User: The target is ATP-dependent Clp protease adapter protein ClpS, from Alphaproteobacteria.
Target sequence: MTDPTTPSPPDDGGEAGIAVKTKPRTQRPPLYKVLLLNDDFTPMEFVVHILERLFGMTHAQAIEIMLTVHRKGVAVVGVFSHEIAETKVAQVMELARRQQHPLQCTMEKE
Starting binder sequence: MRKKEERFLRAGLYSAYQDYWFLKRLLESSPGDARAKRMAEEMLEDFEIEEKRLEKAFVEFRREKKKEKKQ

Co-folded model of the target and the binder:
């Protein structure tokens, strides 16, 4: 004798010969890359401090990413949900403009 | 040349000079990552081609500021 306890996930019930509806696909929110772009006027030291302060990088990590921005023209500095990525971009832009730096920060879907 | 354009050129020279010395300090502090050290050395080699130009421009920039102060 087995008693049903809690409902299990619905499986194919196979009743009445009608095709069982397919389960809805799992939907995941998209993630966004936050990108820093190189320019000839923003000091390297400022970029390092931004990465440490706003993206929680260690000093060594921030230097490596800063050098990548310089060499390749762009680097991914984080991956976040849409709302958080927007906040990070706004924070970078605000700090850069407050210090009169033309540093550009953007985001794009991953 | 317009005054705004001249100011931007001077800011670019100042930033390049700051970056040159930042890279030199970085190499002296032993960054610990061999790849980052090699990347910084490559960048510094590029700056060495520009170093004499940067120093010359900076001396001229200081001379111009001194003349403006007297006026």
């Amino acid at each position: 004798m087995t008693d049903p306890t809690t409902p299990s996930p619905p499986d194919d019930g196979g009743e009445a010969g009608i095709a069982v509806k397919t389960k809805p696909r799992t939907q995941r929110p998209p993630l966004y890359k936050v990108l820093l772009l190189n320019d000839d006027f923003t000091p390297m030291e400022f970029v390092v401090h931004i990465l440490e302060r706003l993206f929680g990088m260690t000093h060594a990590q921030a230097i490596e990413i800063m050098l990548t921005v310089h060499r390749k023209g762009v680097a991914v500095v984080g991956v976040f949900s849409h709302e958080i990525a927007e906040t990070k971009v706004a924070q970078v832009m605000e700090l850069a403009r407050r210090q009169q730096h033309p540093l550009q920060c953007t985001m794009e879907k991953e | 040349m317009r005054k705004k354009e001249e100011r931007f050129l001077r800011a670019g020279l100042y930033s390049a000079y700051q970056d040159y010395w930042f890279l030199k300090r970085l190499l002296e502090s032993s960054p610990g990552d061999a790849r980052a050290k090699r990347m910084a050395e490559e960048m510094l080699e590029d700056f060495e081609i520009e170093e004499k130009r940067l120093e010359k421009a900076f001396v001229e920039f200081r001379r111009e500021k001194k003349k403006e102060k007297k006026q």
The structures and binding effects discussed here are all model predictions, not measurements, and experiments might show something different. Would it be possible for you to tell me how binding shifts, if at all, with valine in place of Phe8 and isoleucine in place of Asp19, both in the binder's first helix?

Advisor: In the parent sequence, Phe8 only grazes the target's Phe41. Asp19 does more: it hydrogen-bonds to the backbone of the target's Met44 and lies against that residue. Predicted binding shifts sharply downward, so the parent sequence stays. The model no longer places the binder reliably, which leaves no new contacts to read. Isoleucine cannot make a side-chain hydrogen bond, a plausible cause, but the two replacements aren't separated here.

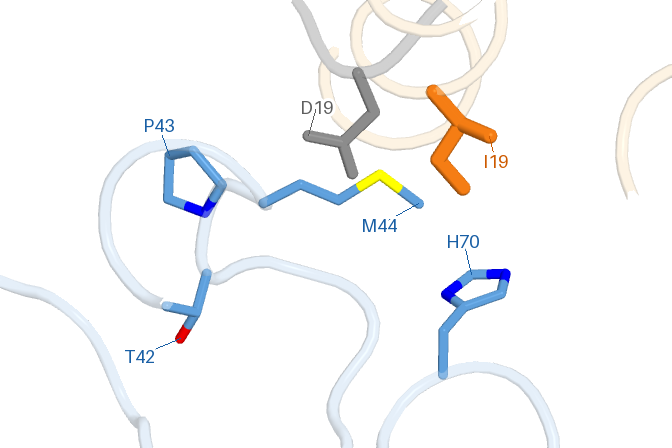
Isoleucine (orange) in place of the binder's Asp19 (gray), laid onto the earlier pose, with target residues Thr42, Pro43, Met44 and His70 in blue. In every panel, a dashed line is a polar contact in that particular model; the discussion ignores those that don't recur across predictions.

User: Is the variant with phenylalanine in place of Gln18, leucine in place of Phe22, phenylalanine in place of Leu23 and valine in place of Met43 a poorer binder than the parent sequence?

Advisor: The first three sit on helix 1. Gln18 brushes the target's Pro43, Phe22 rests against Met44, Glu45 and Val48, and Leu23 rests against Met44. On helix 2, Met43 covers Leu67, His70 and Arg71. Yes, it is predicted to be a much poorer binder, and the parent sequence is kept. No dependable pose comes out. All four replacements are nonpolar, so lost greasiness is not an obvious explanation; a change of shape at Phe22 and Leu23 may matter, but nothing isolates it.

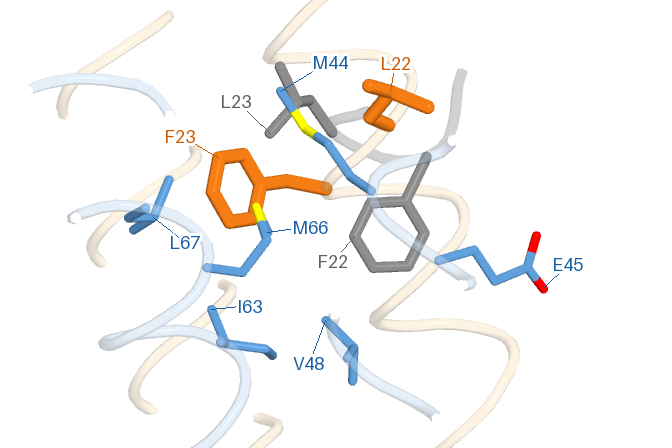
Leucine in place of Phe22 and phenylalanine in place of Leu23, beside target residues Met44, Glu45, Val48, Ile63, Met66 and Leu67.

User: When you have a moment, I would like to know how the next variant compares in affinity: leucine in place of Ala11, alanine in place of Gly12, phenylalanine in place of Asp33 and asparagine in place of Arg35.

Advisor: Ala11 and Gly12, on helix 1, make slight contact with the target's Phe41, and Gly12 also with Asp40. Asp33, in the loop between the helices, sits near Glu64, a like charge. Arg35, at the start of helix 2, forms a salt bridge with that same Glu64. The variant's predicted affinity roughly matches the parent sequence, which is retained. Leu11 and Ala12 now settle against Phe41, and Phe33 against Ala60 and Ile63, while Asn35 merely grazes Glu64. The added nonpolar contact may offset the lost salt bridge.

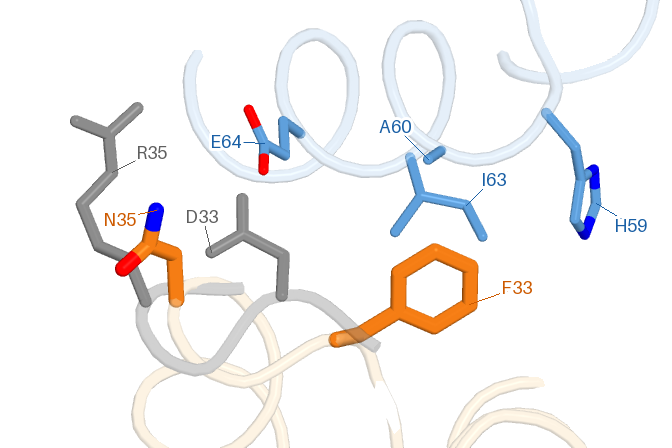
Phenylalanine in place of Asp33 and asparagine in place of Arg35, near target residues His59, Ala60, Ile63 and Glu64.

User: Would it be possible for you to tell me how binding shifts, if at all, with lysine in place of Glu50?

Advisor: Glu50 lies on helix 2 and has no lasting contact with the target. Predicted binding hardly shifts, and the parent sequence stands. Lys50 comes just within reach of the target's Asp40. The charges are opposite, but so slight a contact probably adds little.

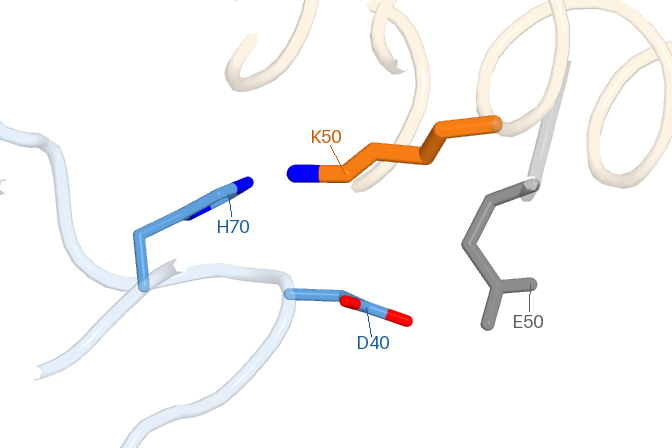
Lysine in place of Glu50, with the old binder laid onto the new pose and target residues Asp40 and His70 drawn.

User: Is the variant with leucine in place of Phe8 a poorer binder than the parent sequence?

Advisor: Phe8 still has only its light touch on the target's Phe41. No, the prediction makes the two about equivalent, so the parent sequence is unchanged. Leu8 has no steady contact at all. With so little contact to lose, a small effect is unsurprising.

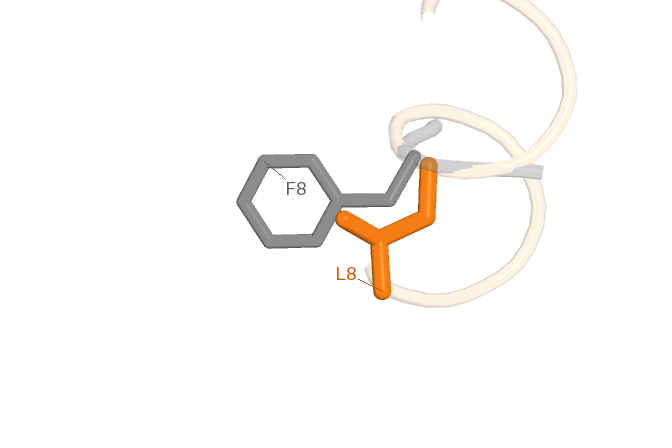
Leucine in place of Phe8, with no target residue close enough to be drawn.

User: When you have a moment, I would like to know how alanine in place of Asp19, together with serine in place of Ala36, compares in affinity.

Advisor: Asp19 has the hydrogen bond to Met44's backbone described earlier. Ala36, on helix 2, just reaches the target's Leu67. The variant falls far short of the parent sequence in predicted affinity and is not carried forward. Again the model cannot settle on a binding pose. Alanine has no polar side-chain group to replace aspartate's, which may be the main loss, though Ser36 came with it.

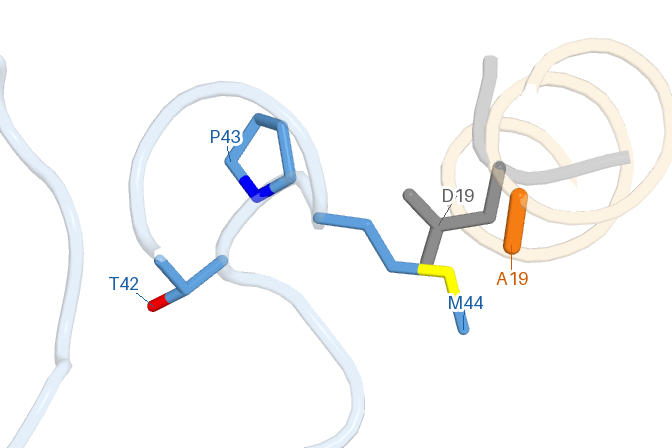
Alanine in place of Asp19, facing target residues Thr42, Pro43 and Met44.

User: Would it be possible for you to tell me how binding shifts, if at all, with lysine in place of Gly12, glutamate in place of Asp33, valine in place of Met43 and glutamine in place of Phe47?

Advisor: Gly12 grazes the target's Asp40 and Phe41, and Asp33 sits by Glu64. Met43 packs against Leu67, His70 and Arg71, while Phe47, further along helix 2, makes slight contact with Met44. Predicted binding shifts strongly upward, and this variant becomes the parent sequence. Lys12 now lies along Asp40 and Phe41 and forms a salt bridge with Asp40. Glu33 rests on Ala60 but remains near the like-charged Glu64. Val43 keeps all of Met43's contacts, and Gln47 just touches His70. The new pairing of opposite charges at Lys12 is a likely contributor, but the four replacements are not tested apart.

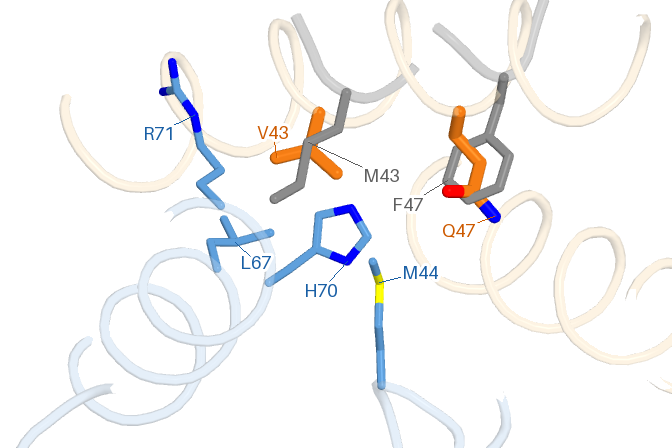
Valine in place of Met43 and glutamine in place of Phe47, near target residues Met44, Leu67, His70 and Arg71.

User: Is the variant with glutamate in place of Leu23 and valine in place of Leu26 a poorer binder than the parent sequence?

Advisor: Both are on helix 1, Leu23 against the target's Met44 and Leu26 against Ile63. Yes, a far poorer binder by prediction, and the parent sequence remains. No trustworthy pose is found. Glutamate would put a charge where a nonpolar side chain met Met44, a reasonable suspect, though Val26 could share the blame.

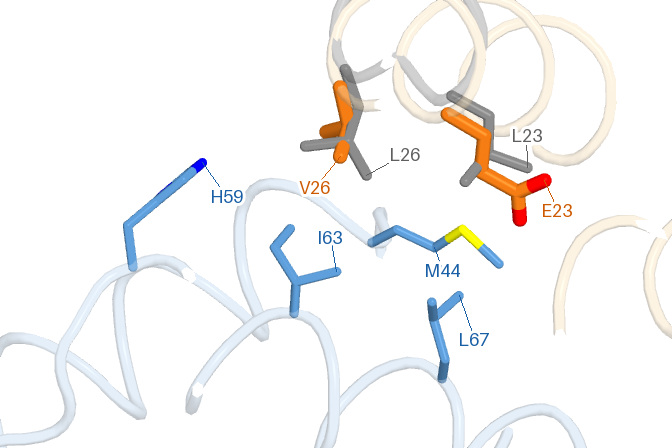
Glutamate in place of Leu23 and valine in place of Leu26, near target residues Met44, His59, Ile63 and Leu67.

User: When you have a moment, I would like to know how arginine in place of Ala40 compares in affinity.

Advisor: Ala40, on helix 2, has only a glancing contact with the target's Leu67. The variant falls short of the parent sequence in predicted affinity, so it is dropped. Arg40 gains nothing beyond that same glancing contact. Meanwhile, the binder's Arg35 loses its packing and its salt bridge with Glu64, and Glu33 is no longer close to Glu64. The lost salt bridge may account for the drop.

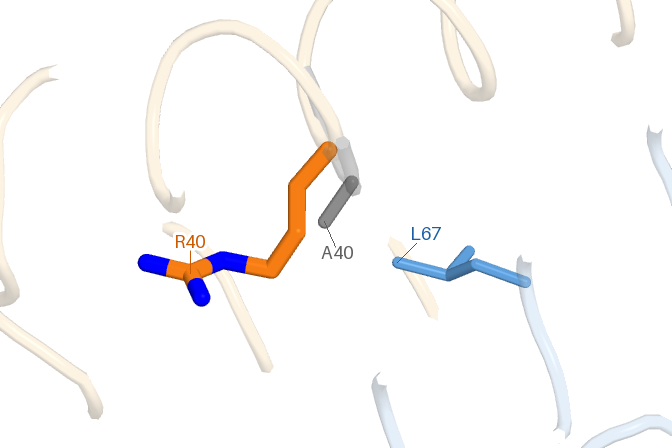
Arginine in place of Ala40, beside the target's Leu67.

User: Would it be possible for you to tell me how binding shifts, if at all, with methionine in place of Ala11?

Advisor: In the current parent sequence, Ala11 rests against the target's Phe41. Predicted binding stays about level, and the parent sequence is kept. Met11 rests on Phe41 too. Both side chains are nonpolar, and the extra length seems to reach nothing new.

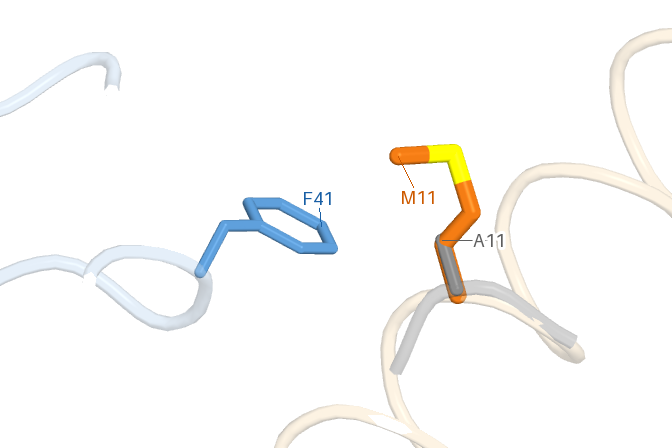
Methionine in place of Ala11, against the target's Phe41.

User: Is the variant with leucine in place of Asp19 a poorer binder than the parent sequence?

Advisor: Asp19 still holds its hydrogen bond to Met44's backbone and packs there. Yes, it is predicted to be far poorer, and the parent sequence stays. The pose is lost. This time the replacement is alone, so the effect belongs to position 19. Leucine is nonpolar and cannot restore the hydrogen bond, the likeliest reason.

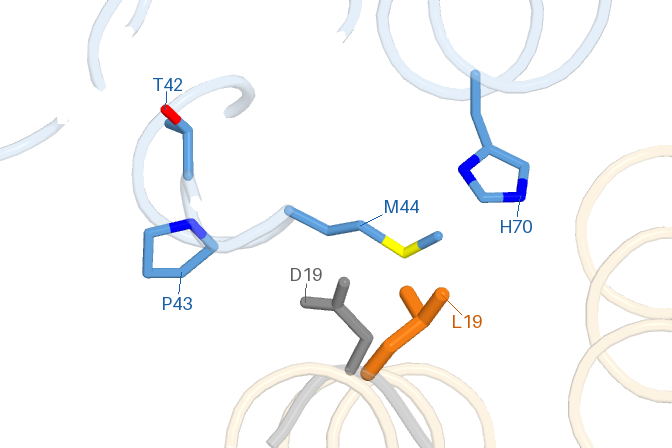
Leucine in place of Asp19, laid onto the earlier pose, with target residues Thr42, Pro43, Met44 and His70.

User: When you have a moment, I would like to know how isoleucine in place of Ala36 compares in affinity.

Advisor: Ala36 skims the target's Ala60, Ile63, Glu64 and Leu67. The variant outperforms the parent sequence in predicted affinity and takes its place. Ile36 packs firmly against Ala60, Ile63 and Glu64, while Arg35 gives up its packing on Glu64 but not its salt bridge. A larger nonpolar side chain probably fills this partly greasy patch better.

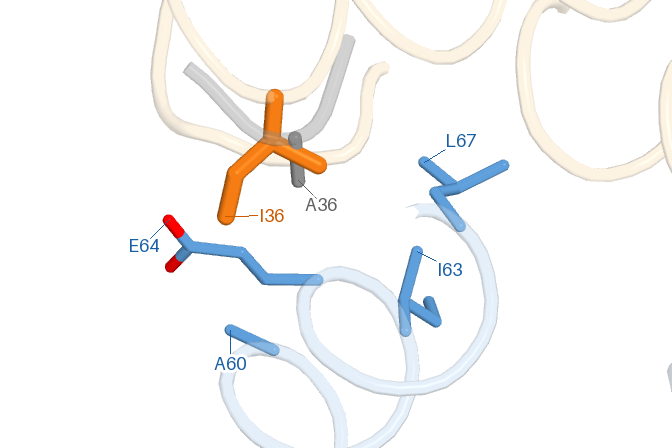
Isoleucine in place of Ala36, near target residues Ala60, Ile63, Glu64 and Leu67.

User: Would it be possible for you to tell me how binding shifts, if at all, with tyrosine in place of Phe22 and alanine in place of Val43?

Advisor: Phe22 lies against the target's Met44, Glu45 and Val48, and Val43 against Leu67, His70 and Arg71. Predicted binding barely moves, and the parent sequence is retained. Tyr22, also aromatic, keeps all of Phe22's contacts. Ala43 only grazes Leu67 and His70, as expected of a smaller side chain, yet the pair together comes out even.

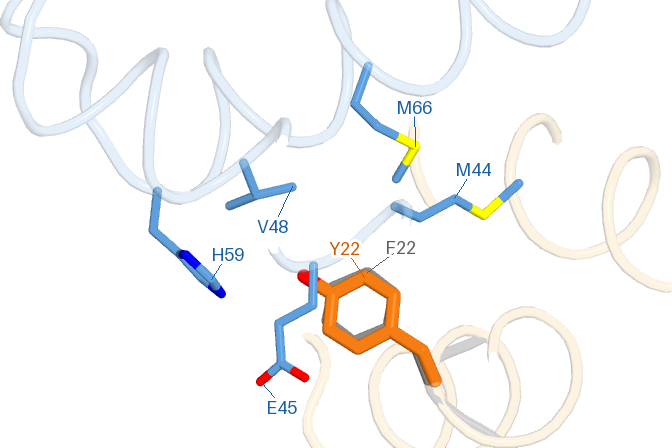
Tyrosine in place of Phe22, among target residues Met44, Glu45, Val48, His59 and Met66.

User: Is the variant with alanine in place of the binder's Glu45 a poorer binder than the parent sequence?

Advisor: This Glu45, on the binder's helix 2, has no steady contact with the target. No, it is predicted to be about equivalent, and the parent sequence carries on. Ala45 makes no steady contact either, which fits the flat result.

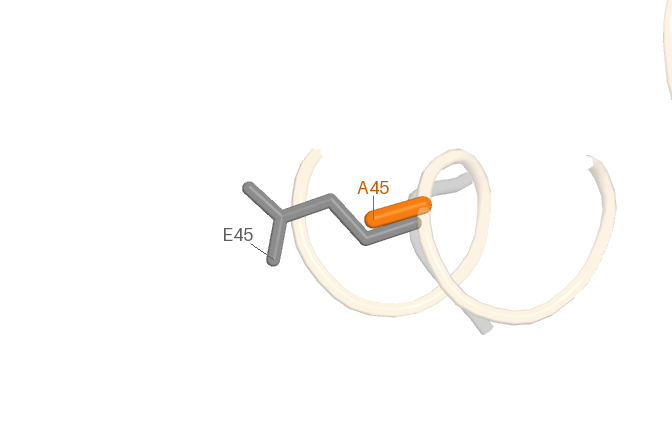
Alanine in place of the binder's Glu45, with no target residue close enough to be drawn.

User: When you have a moment, I would like to know how aspartate in place of Val43 compares in affinity.

Advisor: Val43 packs on the target's Leu67, His70 and Arg71. The variant falls far short of the parent sequence in predicted affinity and is set aside. Yet Asp43 forms a salt bridge with Arg71 and still touches Leu67. Elsewhere, Ser15 and Phe22 gain contacts, while Met39 loses its packing on Glu64. These contacts don't explain so large a fall; a charge beside nonpolar Leu67 may be part of it.

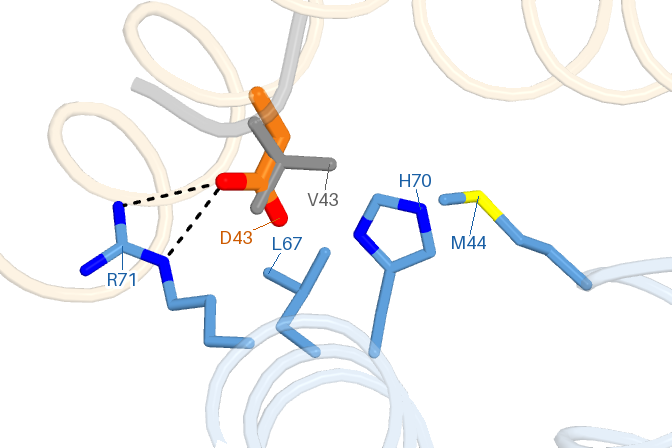
Aspartate in place of Val43, near target residues Met44, Leu67, His70 and Arg71.

User: Would it be possible for you to tell me how binding shifts, if at all, with serine in place of Asp19, tyrosine in place of Phe22, aspartate in place of Met39 and alanine in place of Leu44?

Advisor: Asp19 and Phe22 have their usual contacts around the target's Met44. Met39, on helix 2, packs on Glu64 and Leu67, and the binder's Leu44 has no steady contact. Predicted binding shifts sharply downward, leaving the parent sequence in place. No pose is reliable. Asp39 would bring a negative charge towards Glu64, which may hurt, as may losing Asp19, but the effects cannot be divided.

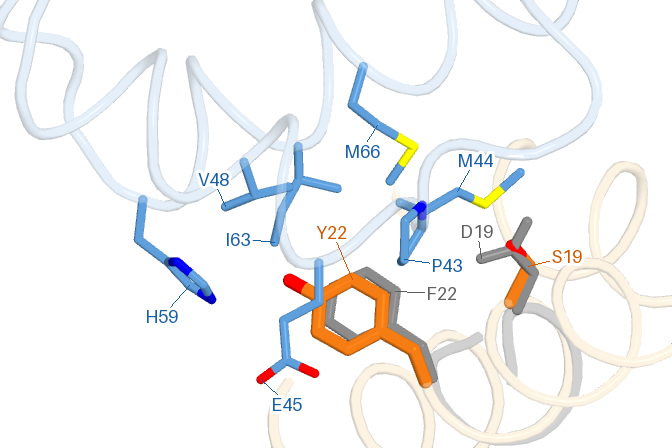
Serine in place of Asp19 and tyrosine in place of Phe22, near target residues Pro43, Met44, Glu45, Val48, His59, Ile63 and Met66.

User: Is the variant with leucine in place of Ala11, glycine in place of Lys12, lysine in place of Leu23 and phenylalanine in place of Met39 a poorer binder than the parent sequence?

Advisor: Ala11 packs on the target's Phe41, Lys12 pairs with Asp40, Leu23 meets Met44, and Met39 covers Glu64 and Leu67. Yes, much poorer by prediction, so the parent sequence stays. The binder again has no settled pose. Glycine removes the charge that paired with Asp40, and lysine puts one beside Met44; either could contribute.

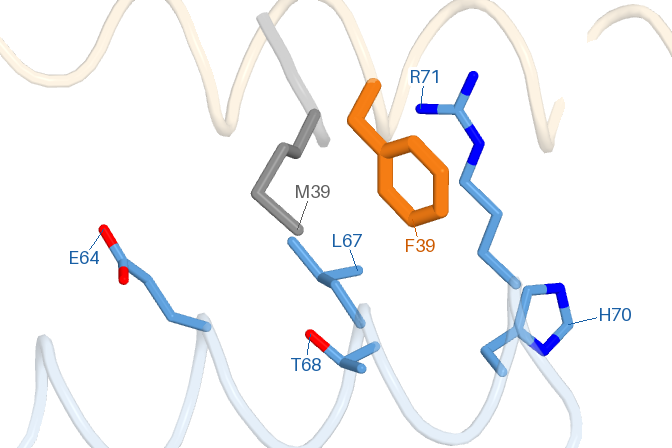
Phenylalanine in place of Met39, near target residues Glu64, Leu67, Thr68, His70 and Arg71.

User: When you have a moment, I would like to know how isoleucine in place of Phe8 and threonine in place of Ser15 compare in affinity.

Advisor: Both are on helix 1. Phe8 now packs on the target's Phe41, and Ser15 lightly touches Asp40 and Phe41. The variant outperforms the parent sequence in predicted affinity and replaces it. Ile8 keeps the packing on Phe41. Thr15 packs there too and hydrogen-bonds to Phe41's backbone. Threonine offers a hydroxyl plus an extra methyl, which may suit this spot, though Ile8 could also contribute.

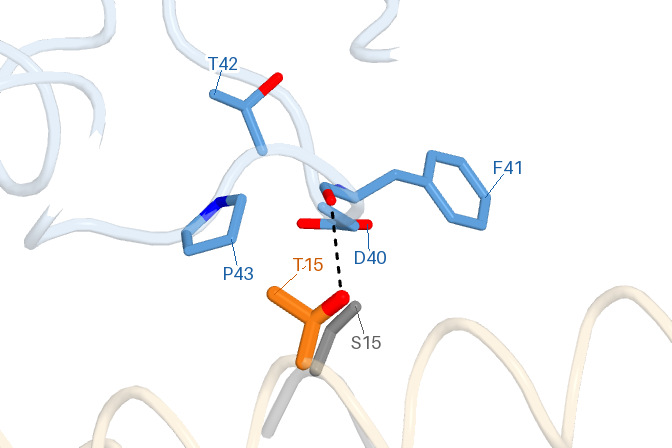
Threonine in place of Ser15, near target residues Asp40, Phe41, Thr42 and Pro43.

User: Would it be possible for you to tell me how binding shifts, if at all, with glutamine in place of Phe22, phenylalanine in place of Leu23, alanine in place of Ile36 and tyrosine in place of Ala40?

Advisor: Phe22 packs on the target's Met44, Glu45, Val48 and Ile63, Leu23 on Met44, and Ile36 on Ala60, Ile63 and Glu64. Ala40 just grazes Leu67. Predicted binding shifts sharply downward, and the parent sequence is unchanged. No credible pose emerges. Swapping aromatic Phe22 for polar glutamine and shrinking Ile36 would both cut nonpolar contact, a likely but unseparated cause.

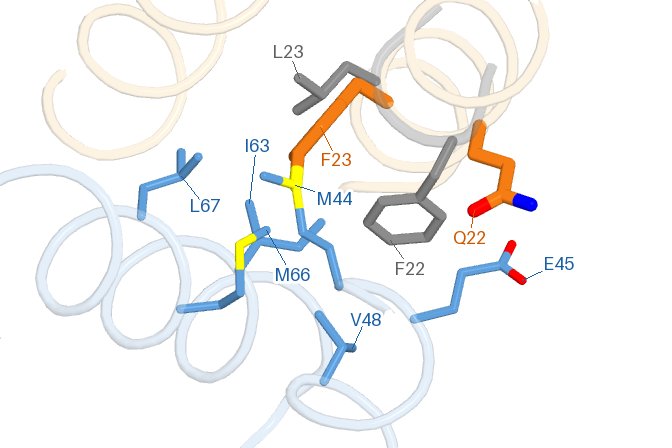
Glutamine in place of Phe22 and phenylalanine in place of Leu23, near target residues Met44, Glu45, Val48, Ile63, Met66 and Leu67.

User: Which sequence is best overall, and what does this target want from a binder?

Advisor: The best is the variant with Ile8 and Thr15, which also carries Lys12, Glu33, Ile36, Val43 and Gln47 from earlier trials. It is predicted to bind far better than the starting sequence.
Final binder sequence: MRKKEERILRAKLYTAYQDYWFLKRLLESSPGEARIKRMAEEVLEDQEIEEKRLEKAFVEFRREKKKEKKQ

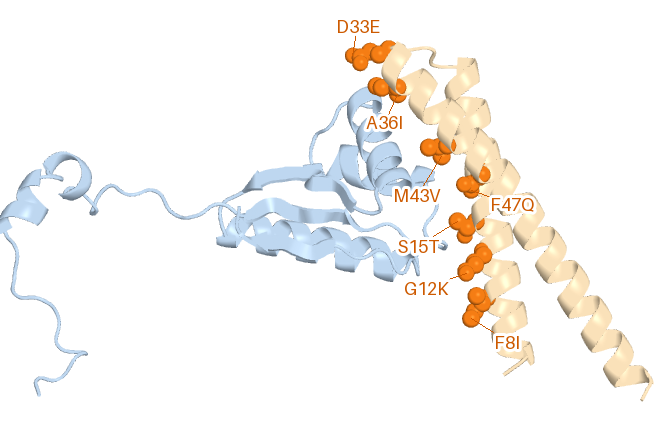
The whole final complex, with the target in pale blue, the binder in pale orange and the side chains that differ from the start as orange spheres.

On helix 1, the predictions most clearly favor keeping Asp19, which hydrogen-bonds to Met44's backbone: every replacement there fails, including leucine on its own. Position 22 favors an aromatic side chain against Met44, Glu45 and Val48; tyrosine is tolerated in one pair. Leu23 and Leu26 supply nonpolar contact, and every set that alters Leu23 does badly, though never in isolation. Near Phe41 and Asp40, a small or nonpolar residue at 11, lysine at 12 and threonine at 15 look suitable, with the last two judged only in combination.

On helix 2, position 36 favors a bulky nonpolar side chain against Ala60 and Ile63. Position 43 favors a nonpolar one by Leu67, and aspartate there is costly despite its salt bridge with Arg71. Arg35 pairs well with Glu64, though its loss was offset once. Met39 is best left alone, on less certain evidence. Avoid arginine at 40, and expect little from positions that scarcely meet the target, such as 45 and 50.